# Fitting a nanobody to a DUF1871 protein

The site on this DUF1871 domain-containing protein from Bacillaceae posed a problem of mixed chemistry. Its helices and adjoining loops placed leucine, methionine and alanine beside asparagine and aspartate, so a binder had to cover nonpolar surface without stranding polar groups away from water. All structures and outcomes here were computed, not measured, with each effect taken from a comparison of predicted interfaces.

Target sequence: MNPIAKTNLQLADILMGWDPFRIGAGQYDTEMADIIQAVHETDNLETLVRKIRAIFELSFEELLPREEIEPIASALLAVKENSSCDLPFQR

Starting nanobody (VHH) sequence: EVQLVESGGGLVQAGGSLRLSCAASGSIDKILSQRWYRQAPGKQRELVASINSDGTTNYVDSVKGRFTISRDNAENTLYLQMNSLKPEDTAVYYCWDLIVGERVQPYWGQGTQVTVSS

Predicted structure:
């Protein structure tokens, strides 16, 4: 399996359980795809939090509270960081 | 490359039934979410039914109780059972799969025509 695809599977697994507006976890397919892209764009937690907030503001016209985003954003970045250990000389 | 192929469409009289299938082929690691859309001539494409990775289903009100979305994960095949068909259900039906790979992206089938005569 391609390392990027493996990472994305792990990111998707985390996001499939996340339901910040309590409308059903499966109601965020488009946002999930955008969030996974955002995870690959930055290693900075604050930047990822802002990107996720912007994604949800665009979709729902509401600001998602920072405290709802920070734990998931931190978990997503940790998954990305750890995925580099799949192959010792991956680069 | 992922390909989606719909089948099972056709001409049926009002009150009849059809079962649509959407077979996914290619390099598929994981399907996150699957949907059926339909588009009647001159109208916008509309969501008909969805099924998520956890099995949660949703339906547009006009088909609720008449249509059932289901899937066979072992065969990567999505189904739409359509009962009590009405002329208003006449449309091209498309399957839509959100698939994880090097990118997370949707794939569309080419569509299958469903025509319900009065």
């Amino acid at each position: 399996m391609n390392p990027i695809a493996k990472t994305n599977l792990q990111l998707a697994d985390i996001l499939m359980g996340w339901d910040p507006f309590r409308i059903g976890a499966g109601q965020y397919d488009t946002e999930m795809a955008d969030i996974i892209q955002a995870v690959h764009e930055t290693d900075n937690l604050e930047t990822l939090v802002r990107k996720i907030r912007a994604i949800f503001e665009l979709s729902f016209e509401e600001l998602l509270p920072r405290e709802e985003i920070e734990p998931i954003a931190s978990a997503l970045l940790a998954v990305k960081e750890n995925s580099s250990c799949d192959l010792p000389f991956q680069r | 490359e992922v390909q989606l192929v719909e089948s099972g469409g056709g001409l049926v009289q009002a009150g009849g039934s059809l079962r649509l299938s959407c077979a996914a082929s290619g390099s598929i690691d994981k399907i996150l979410s699957q949907r059926w859309y339909r588009q009647a001539p001159g109208k916008q494409r509309e969501l008909v039914a969805s099924i998520n990775s956890d099995g949660t289903t949703n339906y547009v009100d006009s088909v609720k109780g008449r249509f059932t979305i289901s899937r066979d994960n072992a065969e990567n095949t999505l189904y739409l059972q359509m009962n009590s068909l009405k002329p208003e259900d006449t449309a091209v039906y498309y399957c839509w799969d959100l698939i994880v790979g090097e990118r997370v992206q949707p794939y569309w089938g080419q569509g299958t025509q469903v025509t319900v005569s009065s």

Residues were numbered sequentially along each chain, without an antibody numbering scheme. Each step was made on, and compared with, the best design so far, called the template.

## Step 1: L to A at position 98

Changing L to A at position 98, in CDR3, gave a poorer predicted binder. The leucine had rested against target D29, and the alanine variant could not be placed reliably on the target. A lone methyl group probably left too much of that space empty.

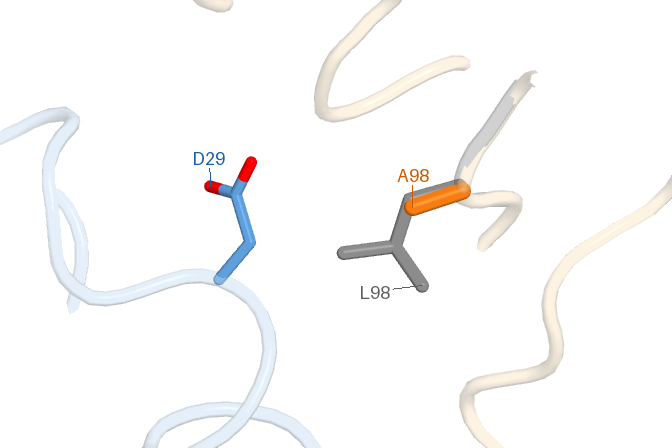
L to A at position 98, overlaid on the template's pose near target D29, with the old side chain gray, the new one orange and target residues blue. In every panel, a dashed line is a polar contact in that particular model; the text follows the consensus of the predictions, so the two can differ.

## Step 2: S to I at position 33

With S to I at position 33, in CDR1, predicted affinity decreased. The serine had lain against target D29 and hydrogen-bonded to it. Isoleucine has no hydroxyl to offer a carboxylate, which may explain why the variant's binding geometry was uncertain.

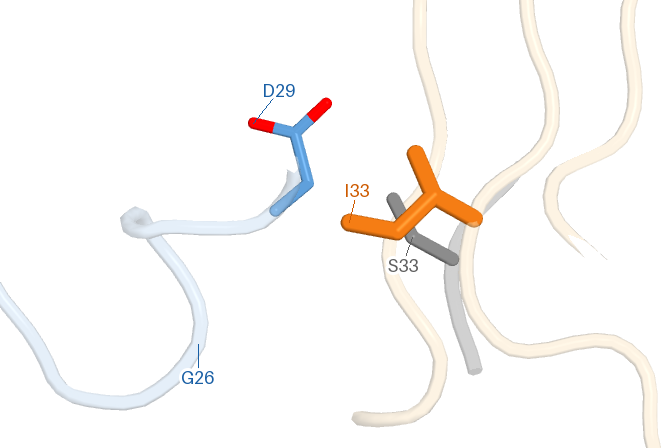
S to I at position 33, with target G26 and D29.

## Step 3: L to M at position 98

L to M at position 98 left predicted affinity about the same, and leucine stayed. In place of leucine's contact with target D29, methionine only grazed target A33. A flexible nonpolar side chain of similar size seemed an adequate substitute.

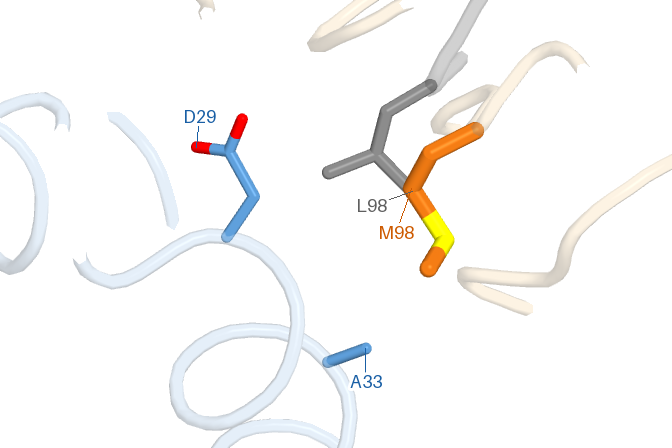
L to M at position 98, with target D29 and A33.

## Step 4: E to Y at position 102

E to Y at position 102, in CDR3, was disfavored by the calculation. The glutamate had leaned on target N2 and hydrogen-bonded to it, while its backbone bonded to target N8. No dependable pose emerged with tyrosine, whose stiff ring may have been unable to reproduce that arrangement.

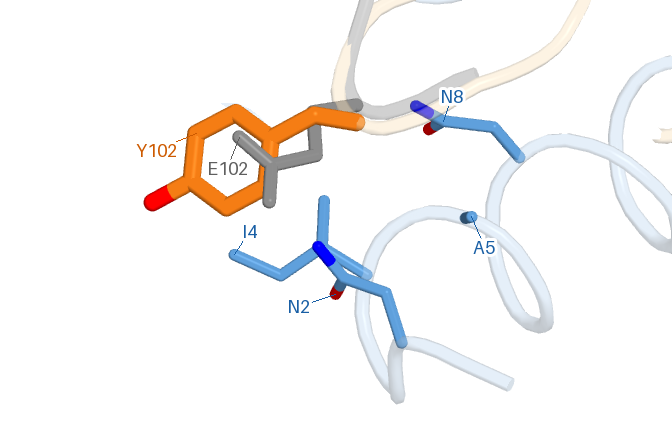
E to Y at position 102, with target N2, I4, A5 and N8.

## Step 5: S to Y at position 33 and G to W at position 101

Together, S to Y at position 33 in CDR1 and G to W at position 101 in CDR3 lowered predicted affinity. The serine had hydrogen-bonded to target D29, and the glycine backbone to target N8. The variant's placement was unresolved. Either large ring could have crowded a close polar contact, and their effects could not be separated.

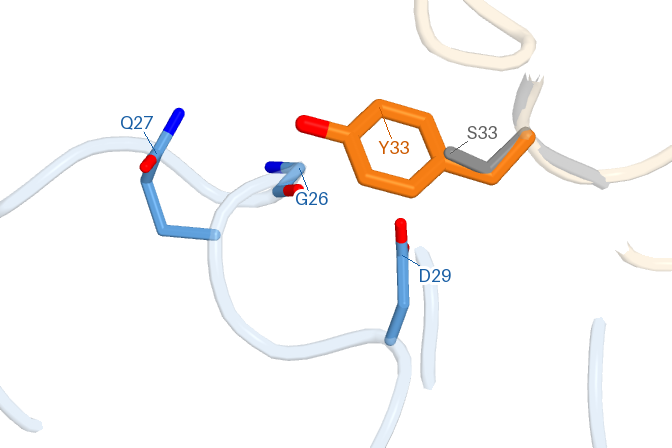
S to Y at position 33, overlaid on the template's pose, with target G26, Q27 and D29.

## Step 6: L to K at position 98

Predicted affinity was lower after L to K at position 98. Lysine might in principle have paired with target D29, leucine's neighbor, but the model found no convincing complex. Partly burying a charge may have cost more than any pairing returned.

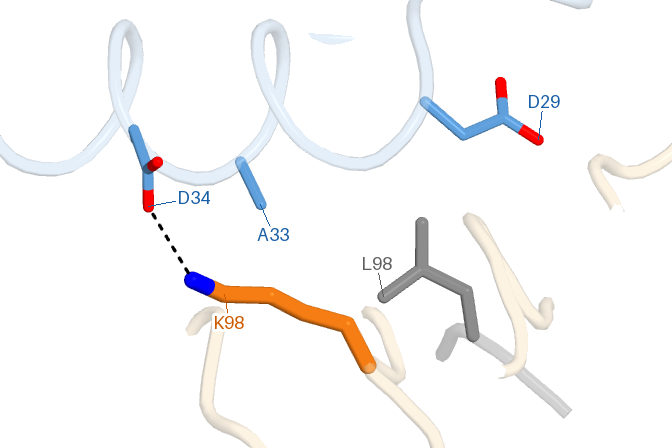
L to K at position 98, with target D29, A33 and D34.

## Step 7: L to N at position 98

The variant with L to N at position 98 was a poorer predicted binder. Leucine's contact with target D29 gave way to an uncertain pose. Asparagine has a similar branched shape but is polar, suggesting that nonpolar character mattered here even beside an acid.

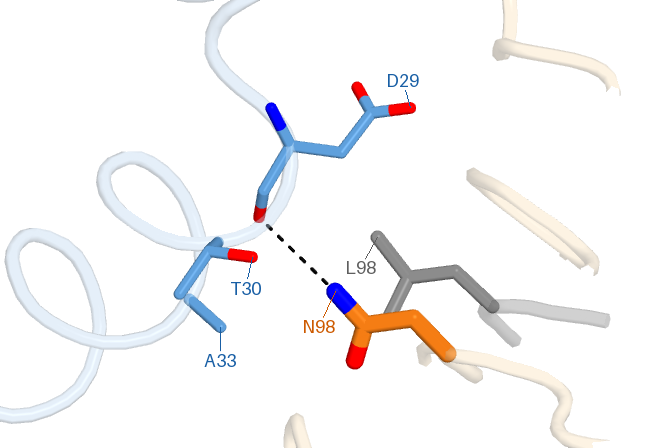
L to N at position 98, with target D29, T30 and A33.

## Step 8: V to M at position 104

V to M at position 104, in CDR3, decreased predicted affinity. Valine had nestled against target A33 and I36, whereas the methionine variant had no trustworthy fit. Both side chains are nonpolar, so this patch perhaps preferred the shorter, branched shape.

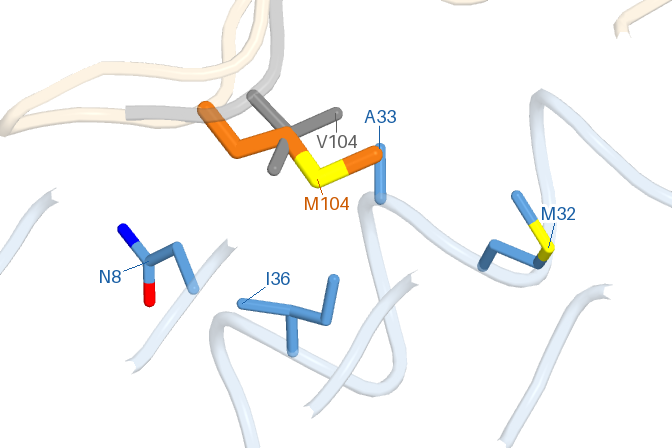
V to M at position 104, with target N8, M32, A33 and I36.

## Step 9: S to D at position 53

S to D at position 53, in CDR2, made no real difference to predicted affinity and was not kept. Both residues merely brushed target M16, and a carboxylate had little to offer that nonpolar side chain.

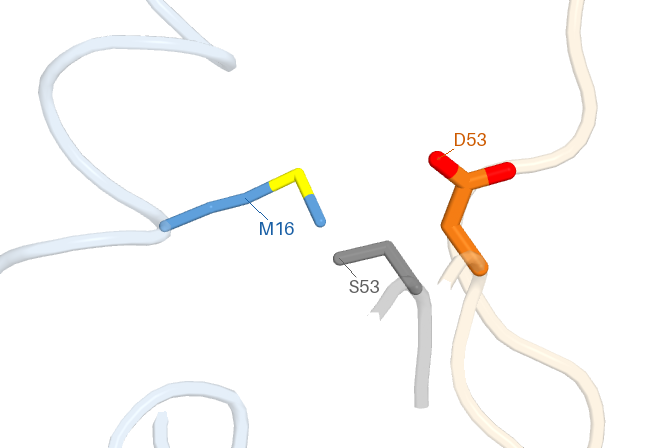
S to D at position 53, with target M16.

## Step 10: N to T at position 52

After N to T at position 52, in CDR2, predicted affinity was essentially unchanged. Asparagine had hydrogen-bonded to the backbone of target G26. The threonine variant's pose was too uncertain to show whether anything replaced that bond, so the tie remained unexplained. The starting design was still the template.

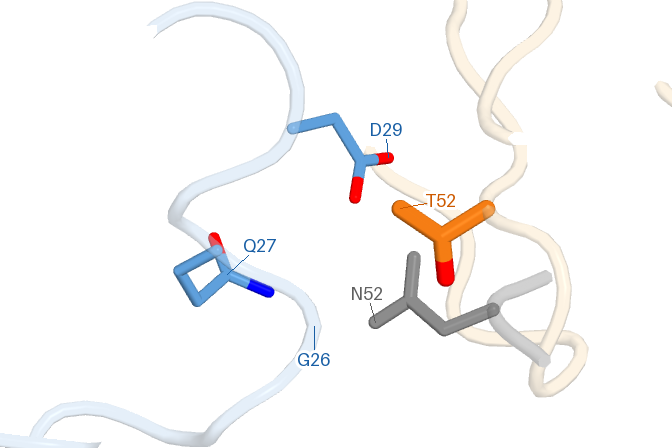
N to T at position 52, with target G26, Q27 and D29.

## Step 11: L to F at position 98

L to F at position 98 produced a far better predicted binder, which became the template. Phenylalanine kept the contact with target D29 and extended to target A33. Elsewhere in CDR3, V100 gained contact with target A12, and V104 with target N8. The broad ring probably filled the space more completely and helped seat the loop, consistent with the failure of small or polar replacements.

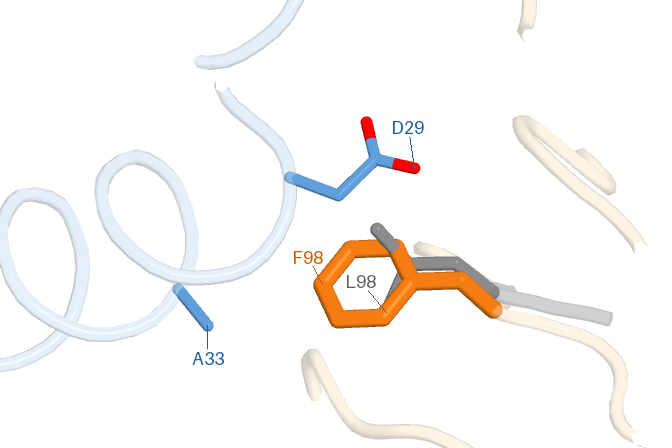
L to F at position 98, with target D29 and A33.

## Step 12: N to F at position 52 and V to I at position 100

The pairing of N to F at position 52 in CDR2 with V to I at position 100 in CDR3 was disfavored by the calculation. Phenylalanine lay against target G26, as asparagine did in this template. Isoleucine kept valine's contacts with target N8 and L9 but lost A12. That hinted at a worse fit on the helix, although neither change was tested alone.

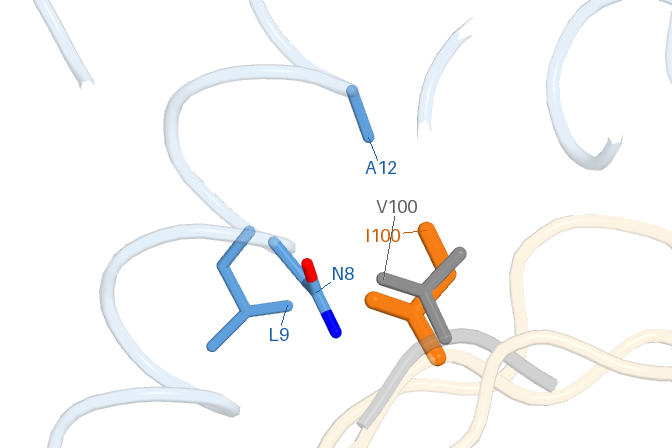
V to I at position 100, with target N8, L9 and A12.

## Step 13: N to V at position 52

Predicted affinity held level with N to V at position 52, so the template stayed. Valine sat against target G26 just as asparagine had, suggesting that this contact did not need an amide.

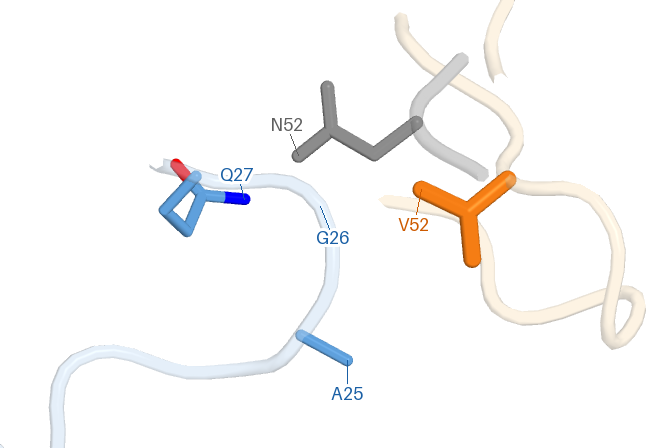
N to V at position 52, with target A25, G26 and Q27.

## Step 14: N to V at position 52 and S to H at position 53

Combining N to V at position 52 with S to H at position 53 increased predicted affinity, and both CDR2 changes were carried forward. Position 52 eased away from target G26, only skimming it and Q27. Serine had scarcely reached target G26, but histidine settled against target M16. Since valine alone had been neutral, the gain likely came from histidine, at least alongside valine. Its flat ring could cover methionine in a way that serine and aspartate could not.

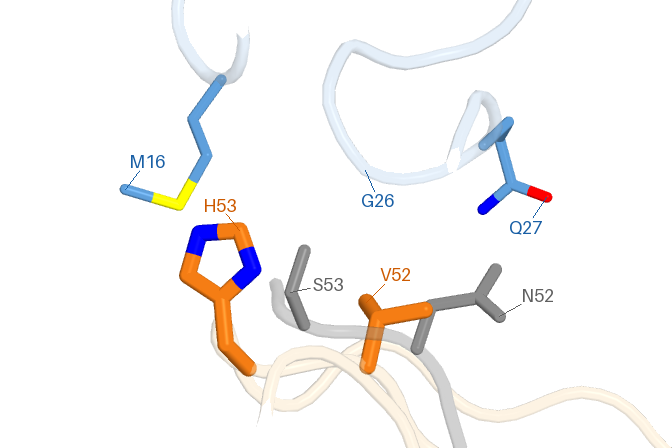
N to V at position 52 and S to H at position 53, with target M16, G26 and Q27.

## Step 15: V to H at position 100

Predicted affinity was far lower with V to H at position 100. Valine had fitted against target N8, L9 and A12, and the histidine variant could not be positioned with confidence. A larger, polar ring was probably a poor match for this largely nonpolar stretch of helix.

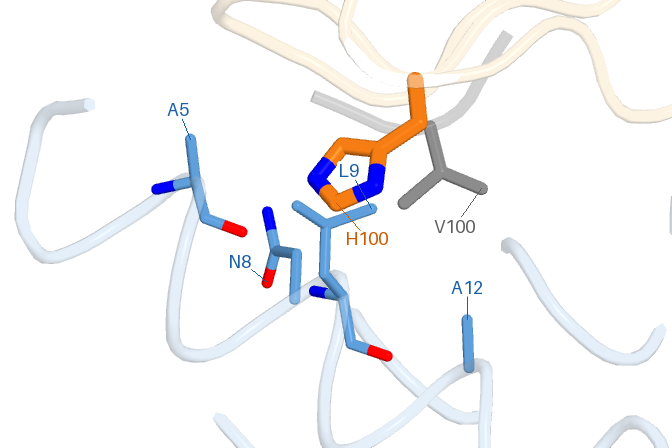
V to H at position 100, overlaid on the template's pose, with target A5, N8, L9 and A12.

## Step 16: L to S at position 32

L to S at position 32, in CDR1, was favored by the calculation and entered the template. Leucine had contacted target M16 and M32, whereas serine hydrogen-bonded to target D29. Binder E102 also stopped resting on target N2. Giving the target's carboxylate another hydroxyl partner apparently outweighed the lost packing.

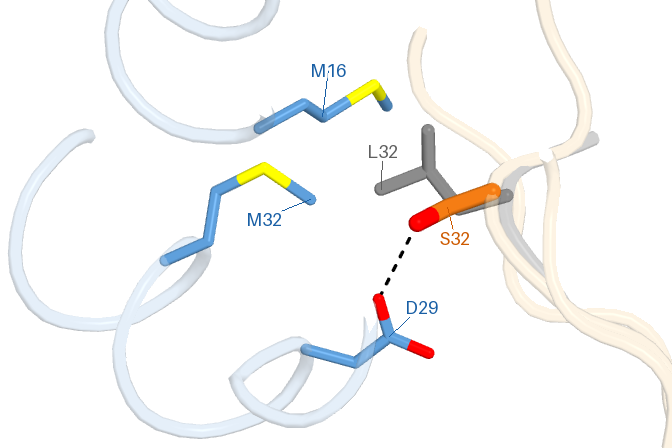
L to S at position 32, with target M16, D29 and M32.

## Step 17: F to Q at position 98 and V to T at position 100

Making F to Q at position 98 and V to T at position 100, both in CDR3, gave a much poorer predicted binder. In this template, phenylalanine lay against target D29 and M32, and valine against target N8, L9 and A12. No reliable pose remained. Both changes brought polar groups to positions that seemed to prefer nonpolar ones, but their shares of the loss were unknown.

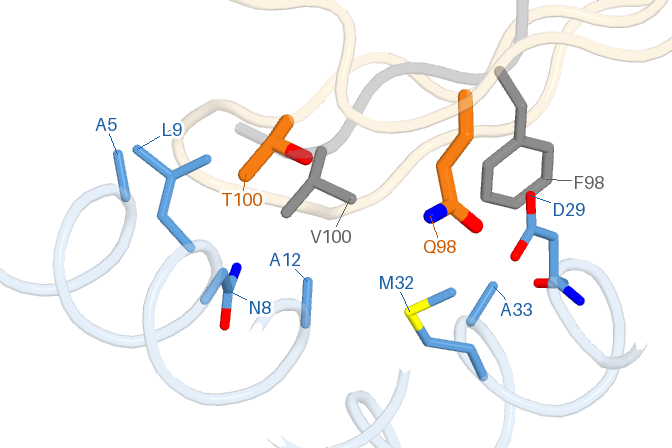
F to Q at position 98 and V to T at position 100, with target residues including N8, L9, A12, D29 and M32.

## Step 18: D to G at position 54

With D to G at position 54, in CDR2, predicted affinity decreased. Neither residue made lasting contact with the target, and binder K30 even gained a salt bridge to target D13. The contacts did not explain the result, though glycine may have loosened the loop.

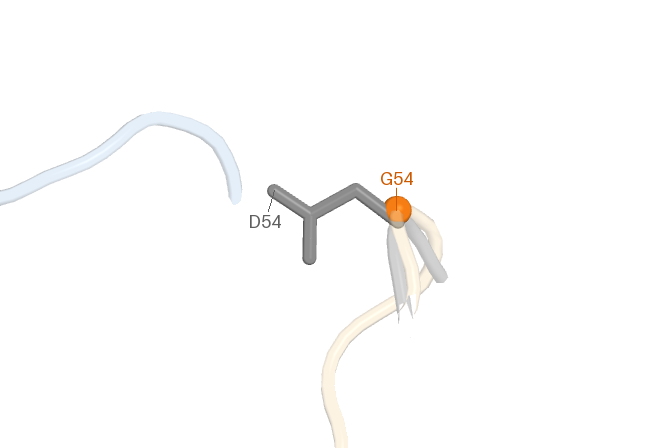
D to G at position 54, with no target residue close enough to be drawn.

## Step 19: D to F at position 29

Predicted affinity was higher after D to F at binder position 29, in CDR1, and the change was kept. Aspartate had pressed against target L9, which phenylalanine touched only lightly. Around it, binder I28 gained contact with target L9, K30 formed a salt bridge with target D13, and H53 reached target A25, while V104 lost contact with target N8. The benefit seemed indirect: removing an acid from beside a leucine may have let CDR1 settle differently.

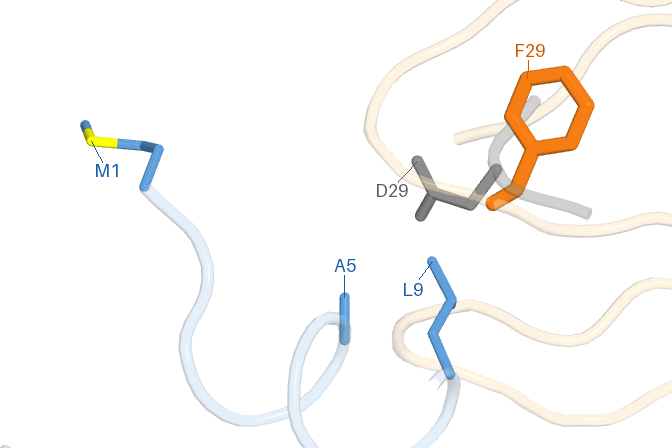
D to F at binder position 29, with target M1, A5 and L9.

## The resulting design

The design from step 19 was the best overall, a far better predicted binder than the start, with a confidently modelled interface. It carried D to F at position 29, L to S at 32, N to V at 52, S to H at 53 and L to F at 98.

Final sequence: EVQLVESGGGLVQAGGSLRLSCAASGSIFKISSQRWYRQAPGKQRELVASIVHDGTTNYVDSVKGRFTISRDNAENTLYLQMNSLKPEDTAVYYCWDFIVGERVQPYWGQGTQVTVSS

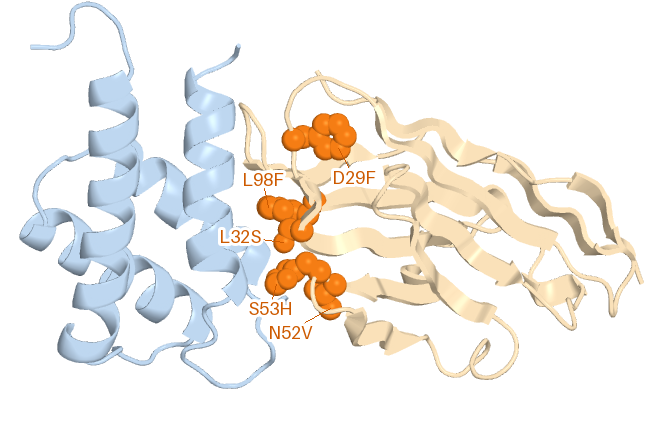
The final complex, with the target pale blue, the binder pale orange and side chains that differ from the start as orange spheres.

## What this target wants from a binder

In CDR3, the predictions favored a large nonpolar ring at position 98, against target D29. They favored keeping compact valines at position 100, on target N8, L9, A12 and M32, and at 104, on target A33 and I36. Between these, binder G101 and E102 supplied backbone hydrogen bonds to target N8, and E102 also bonded to target N2.

In CDR1, the calculation preferred small hydrogen-bond donors at positions 32 and 33, both facing target D29, and phenylalanine over an acid at binder position 29. Binder I28 and K30 covered target L9, with K30 also reaching target M16 and pairing with target D13. In CDR2, position 52 tolerated valine. Histidine suited position 53, where it lay on target M16 and A25 and hydrogen-bonded to the M16 backbone.

The predictions argued against small, polar or charged residues at binder position 98, isoleucine at 33, glycine at 54, histidine at 100, tyrosine at 102 and methionine at 104. Overall, they favored closely fitted nonpolar side chains on the helices, with polar groups placed where the target's acids and amides could answer them.